Student: The target is Gp157: MNVKCIRFLSAENIVADLVEETDDYITIRDAIVAMPIEDGSKVGFAPFAPLQDPNESELTIPKSMVMYITKVAPNLEEQYNSMFQRIVAPNKKIIV

The starting nanobody, numbered sequentially: QVQLQESGGGLVQAGGSLRLSCAASGSILRILAMGWYRQAPGKEREQVAGIVGKGYTKYADSVKGRFTISRDNDTVYLQMNSLKPEDTAVYYCAASPFVVDLFTLADAYWGQGTQVTVSS

Backbone model:
Amino acid sequence: MNVKCIRFLSAENIVADLVEETDDYITIRDAIVAMPIEDGSKVGFAPFAPLQDPNESELTIPKSMVMYITKVAPNLEEQYNSMFQRIVAPNKKIIV
Amino acid sequence: QVQLQESGGGLVQAGGSLRLSCAASGSILRILAMGWYRQAPGKEREQVAGIVGKGYTKYADSVKGRFTISRDNDTVYLQMNSLKPEDTAVYYCAASPFVVDLFTLADAYWGQGTQVTVSS
Repeated sequence: MNVKCIRFLSAENIVADLVEETDDYITIRDAIVAMPIEDGSKVGFAPFAPLQDPNESELTIPKSMVMYITKVAPNLEEQYNSMFQRIVAPNKKIIV
Repeated sequence: QVQLQESGGGLVQAGGSLRLSCAASGSILRILAMGWYRQAPGKEREQVAGIVGKGYTKYADSVKGRFTISRDNDTVYLQMNSLKPEDTAVYYCAASPFVVDLFTLADAYWGQGTQVTVSS
């Protein structure tokens, strides 16, 4: 996984797996919005695309909508990985 | 309209096991988190276990090591082992597209509940 913090020009703050980046667009997976709540003392999380087909996980977004892409803080990255990364038993089978 | 349907409750002797399941259907919004809650008579409803995303789990201290939550898409399970009389309660399934501070389900949809009774 390649977990990034992404801010769009529409001001959403996203944590997502950055799957692909081209000159014109990015492809992200399992995107969640992080929202400060109660003057920033709490953080809310929600799907970035709440109406997306539940069997789909990827979004393709024009790069012209992206303000920046940057590293995720280590604690938030661990939480994101716990939500979406499949943990494979030490002996191996890949689980899709 | 979202519907949650619990199953697997019943009467069991202390030390026994039960497996609860709950399927959510009809949700237009993607469900980020699911959980199990319980309410014994005269007590407030408490979170027994929560699961966020595909596998980030949390448990109440009173059930750690005995209960296991798991999820397959919009179906959530609770494996309850080493049951005690104090586990007697109505167990509710909940689901939400939204969480606050990771494991608090905001604007949750709720099941009707299933009775679990543990006899000595």

Tutor: Every structure and binding effect here is a computational prediction, not a measurement.

Student: Do R30T, G53P and Y56F together do anything to binding?

Tutor: Yes, they are predicted to weaken it greatly. Originally, binder R30 in CDR1 lies against target P47 and P50 and hydrogen-bonds to the backbone of P50, D53 and E56. In CDR2, G53 grazes target M83 and F84, while Y56 rests on Q79, S82 and M83. The variant has no reliable pose, and no single substitution can be blamed.

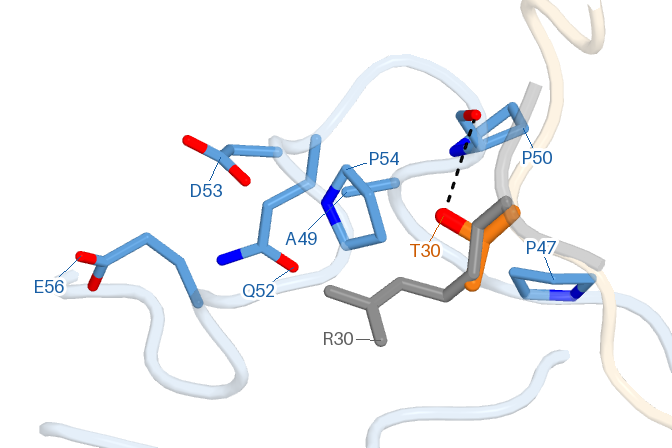
R30T near target P47, P50, D53 and E56, with the old side chain gray, the new one orange and target residues blue. Here and below, any dashes link polar atoms that lie close in one sampled model; the text counts only contacts that most of the models share.

Student: Does L29N with R30T and G53V retain, exceed or fall short of the starting design's binding?

Tutor: It falls short in the prediction. Binder L29 touches target P50, which polar asparagine may suit less well, and valine adds bulk at binder 53. Without a dependable pose, the cause stays open.

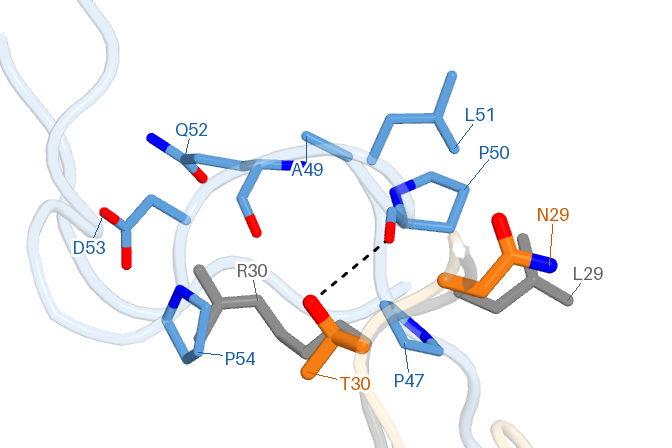
R30T and L29N near target P47, P50 and L51.

Student: Is Y56L an upgrade?

Tutor: Yes, a predicted upgrade, and we carry it forward. Like tyrosine, leucine packs against target Q79, S82 and M83 and keeps the backbone hydrogen bond to S82. Binder F98 in CDR3 also gains contact with target M35, G44 and F45. A smaller hydrophobic side chain may let the loops settle better.

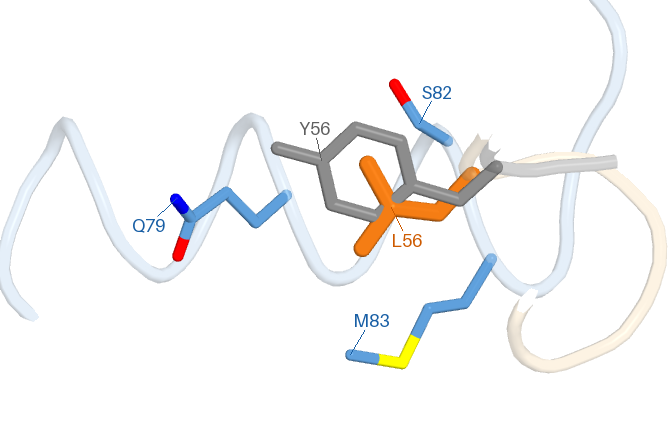
Y56L beside target Q79, S82 and M83.

Student: How would you rate L32Y for affinity: positive, negative or null?

Tutor: Most likely strongly negative, by the prediction. Binder L32 in CDR1 sits against target F45, A46 and P47, and with tyrosine no convincing pose emerges. The larger ring and its hydroxyl may not fit this nonpolar patch.

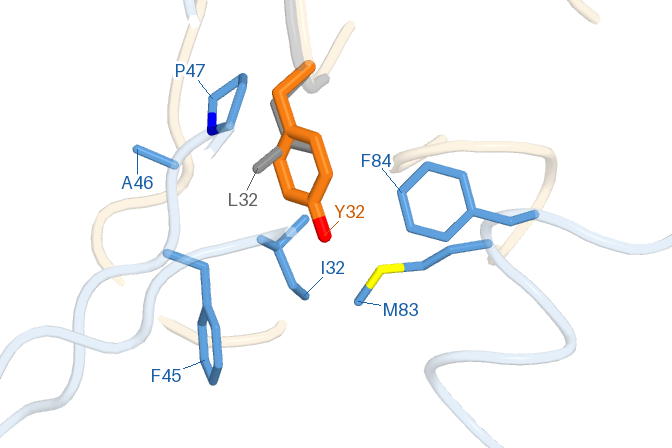
L32Y, laid onto the earlier design's pose, near target F45, A46 and P47.

Student: Does L56E affect binding at all?

Tutor: Yes, it is expected to weaken it severely. Leucine's packing on target Q79, S82 and M83 gives way to an uncertain pose. Placing a charge against methionine is plausibly costly.

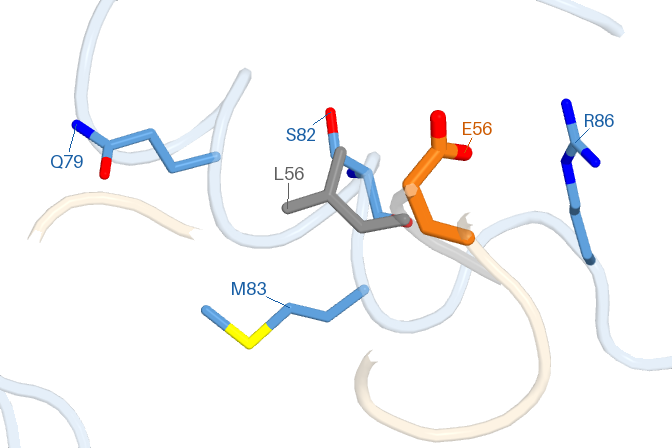
L56E near target Q79, S82, M83 and R86.

Student: How does R30I compare with the best design so far?

Tutor: It exceeds it in predicted binding, so it joins Y56L. Isoleucine gives up arginine's hydrogen bonds to the backbone of target D53 and E56. It keeps the packing on P47 and P50 and the backbone bond to P50, and adds contact with Q52. Compact hydrophobic packing seems worth more beside these prolines than the lost bonds.

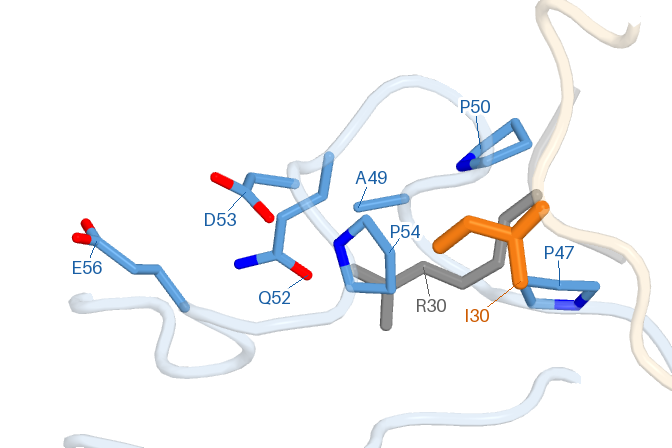
R30I among target P47, P50, Q52, D53 and E56.

Student: Would D101G be an upgrade?

Tutor: No, more of a predicted sidegrade, so D101 stays. This CDR3 aspartate leans on target K42 and bonds to the V43 backbone through both its side chain and its own backbone. Glycine keeps only the backbone-to-backbone bond, which suggests the side chain contributes little.

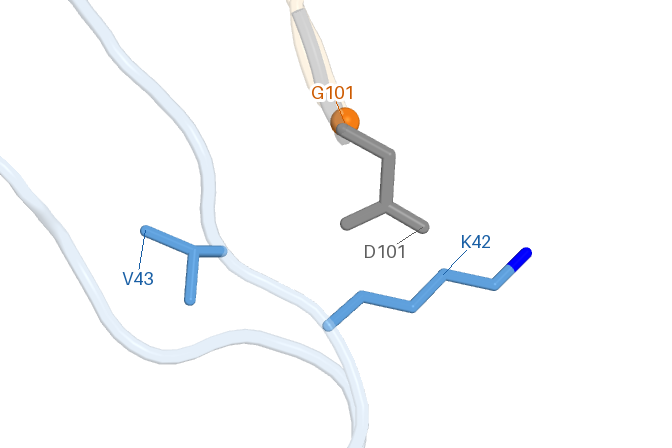
D101G beside target K42 and V43.

Student: What is your rating for L56W, F98Q and V99Y together?

Tutor: Strongly negative for computed affinity. Binder W56 keeps leucine's contacts. Q98 packs on target A46, which F98 only brushes in the best design so far. Y99 keeps valine's backbone bond to target F45 but loses its packing there. Binder V100 loses contact with target K42, and D101 trades its V43 bonds for a salt bridge to K42. Disturbed pairing of CDR3 with the target strand may be the cost, though no substitution is isolated.

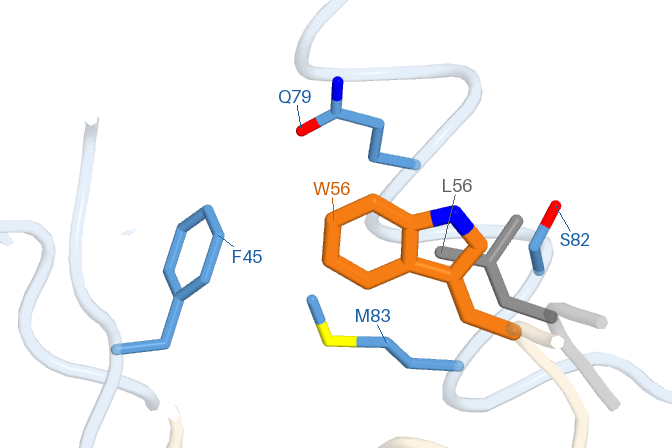
L56W near target F45, Q79, S82 and M83.

Student: Do V52N, L56P and F98G change binding?

Tutor: Yes, predicted binding drops sharply, with no trustworthy pose. Binder V52 and L56 both pack on target M83. Asparagine brings polarity there, proline lacks a backbone NH and restricts the loop, and glycine removes F98's ring. Any could contribute.

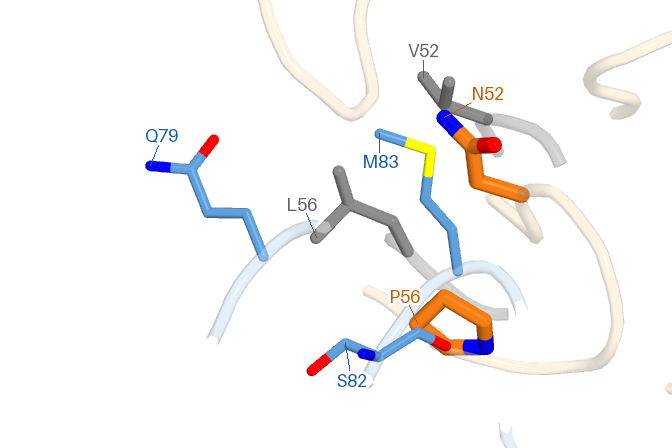
L56P and V52N near target Q79, S82 and M83.

Student: Does D101K match the best design so far, exceed it or fall short?

Tutor: It falls far short in the prediction. Aspartate's contacts with target K42 and V43 give way to no clear pose. Since glycine is tolerated, the likelier problem is a long, positive side chain beside K42, rather than the missing acid.

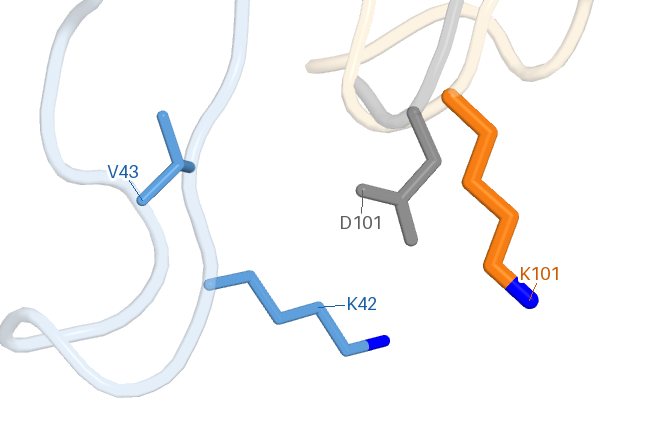
D101K beside target K42 and V43.

Student: Is I30M with L56T and F98M an upgrade?

Tutor: No, a large predicted downgrade, without a credible pose. Flexible methionine replaces binder I30 against target P47, P50 and Q52, and smaller, polar threonine replaces L56 against M83. F98's light contact with target F45 and A46 is also at stake. These effects cannot be separated.

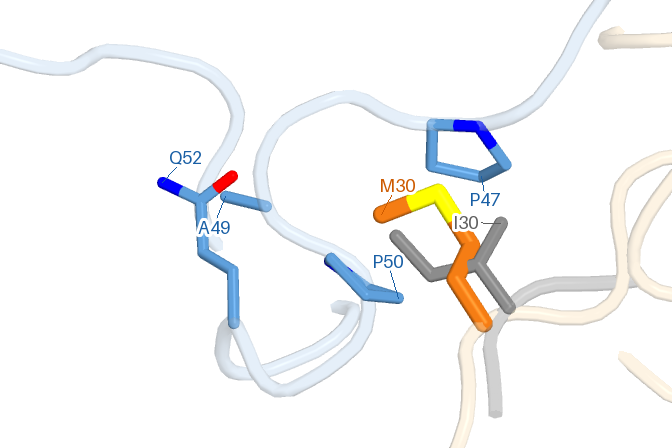
I30M near target P47, P50 and Q52.

Student: Is G55S positive, negative or null?

Tutor: Negative, most likely, for predicted affinity. Binder G55 in CDR2 makes a backbone-to-backbone bond with target S82, and serine bonds to that backbone through its side chain instead. Binder L32 loses target A46, and L56 loses Q79. Glycine may allow a loop shape that seats the binder better.

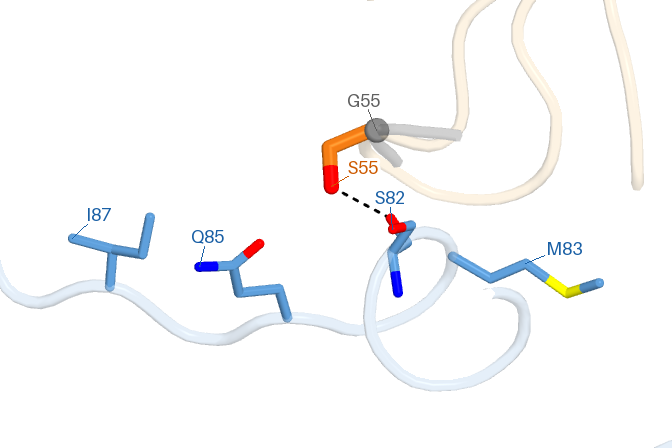
G55S near target S82, M83 and Q85.

Student: Does L32I make any difference to binding?

Tutor: Yes, it weakens modelled binding. The binder's isoleucine still touches target A46 and P47 but loses F45. Branching closer to the backbone, it probably lacks leucine's reach.

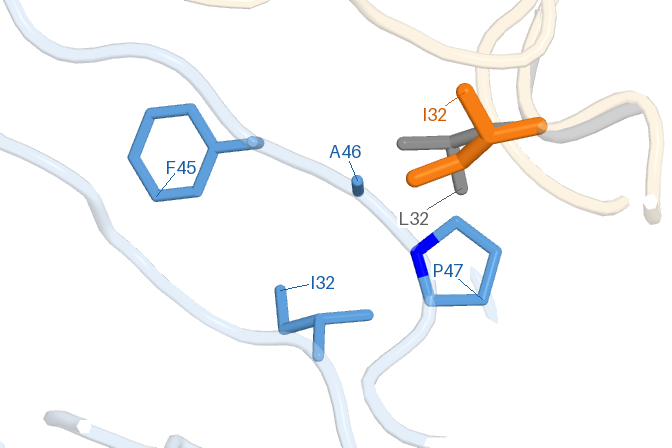
Binder L32I near target F45, A46 and P47.

Student: With I30 now in place, how does L32Y compare with the best design so far?

Tutor: Its predicted binding falls far short. Leucine's packing on target F45, A46 and P47 again gives way to an unreliable pose, so the apparent misfit persists.

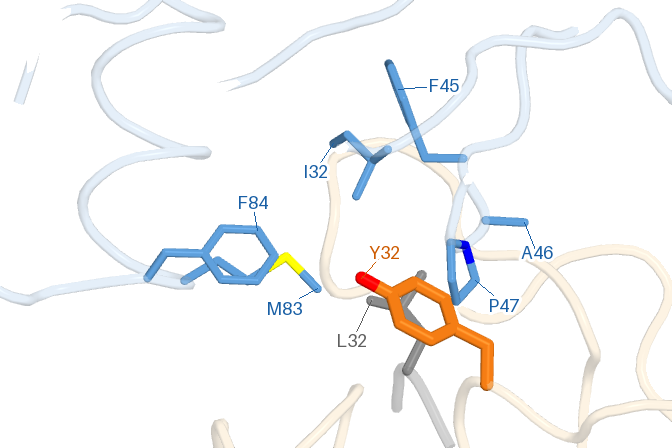
L32Y near target F45, A46, P47 and M83.

Student: Are L32K, G55P and D101A together an upgrade?

Tutor: No, a steep computed downgrade, with no settled pose. Lysine brings charge to the target's F45 patch, proline constrains the loop that bonds to target S82, and alanine trims the side chain beside target K42. Earlier single substitutions make the first two likelier causes, but that is inference.

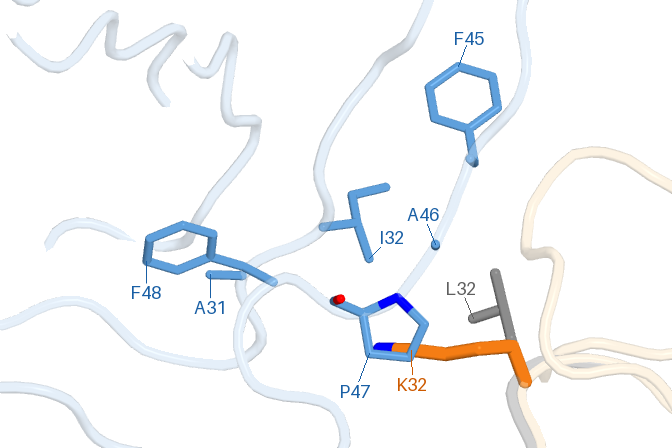
L32K, laid onto the earlier design's pose, near target F45, A46 and P47.

Student: How do K54R, P97N and F98M rate together?

Tutor: Positive for predicted affinity, and all are kept. Binder M98 packs on target M35, I37 and A46, where F98 only skimmed F45 and A46. N97, like proline, grazes target F45 to P47, and now P50 too. R54 keeps lysine's backbone bond to target M83, though it nears the like-charged R86. Binder I30 gains target P54, while L32 loses A46. Methionine's packing is a plausible benefit, but F98M also appears in a much poorer design and is never tried alone.

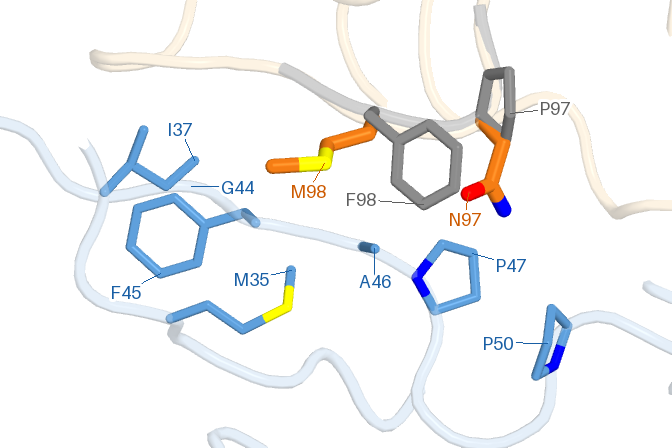
F98M and P97N near target M35, I37, F45, A46 and P47.

Student: Which design is best overall?

Tutor: The one carrying R30I, K54R, Y56L, P97N and F98M, predicted to bind far better than the start, with a confident interface: QVQLQESGGGLVQAGGSLRLSCAASGSILIILAMGWYRQAPGKEREQVAGIVGRGLTKYADSVKGRFTISRDNDTVYLQMNSLKPEDTAVYYCAASNMVVDLFTLADAYWGQGTQVTVSS

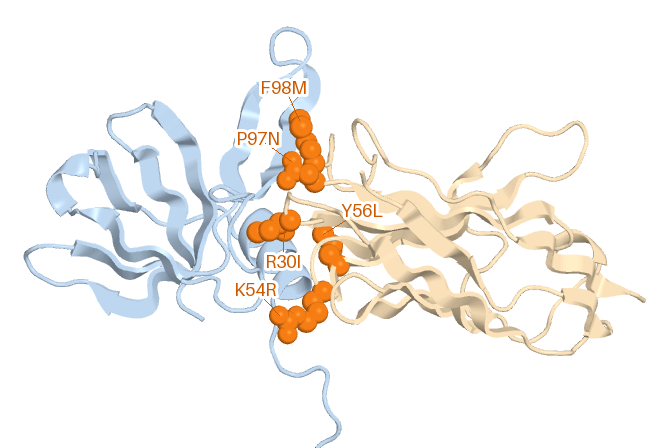
The final complex, with the target pale blue, the binder pale orange and side chains that differ from the start as orange spheres.

Student: What does this target want from a binder?

Tutor: The predictions favor well-sized hydrophobic side chains supported by backbone hydrogen bonds. In CDR1, that means isoleucine at 30 against target P47 and P50, and leucine at 32 reaching F45. In CDR2, they favor leucine at 56 against target M83, with glycine at 55 bonding to S82. In CDR3, the backbones of 99 and 101 pair with target F45 and V43. Aspartate or glycine serves at 101, and methionine at 98 may help by covering target M35 and I37.

They disfavor tyrosine or isoleucine at binder 32, serine at 55, glutamate at 56, and lysine at 101 beside the target's K42.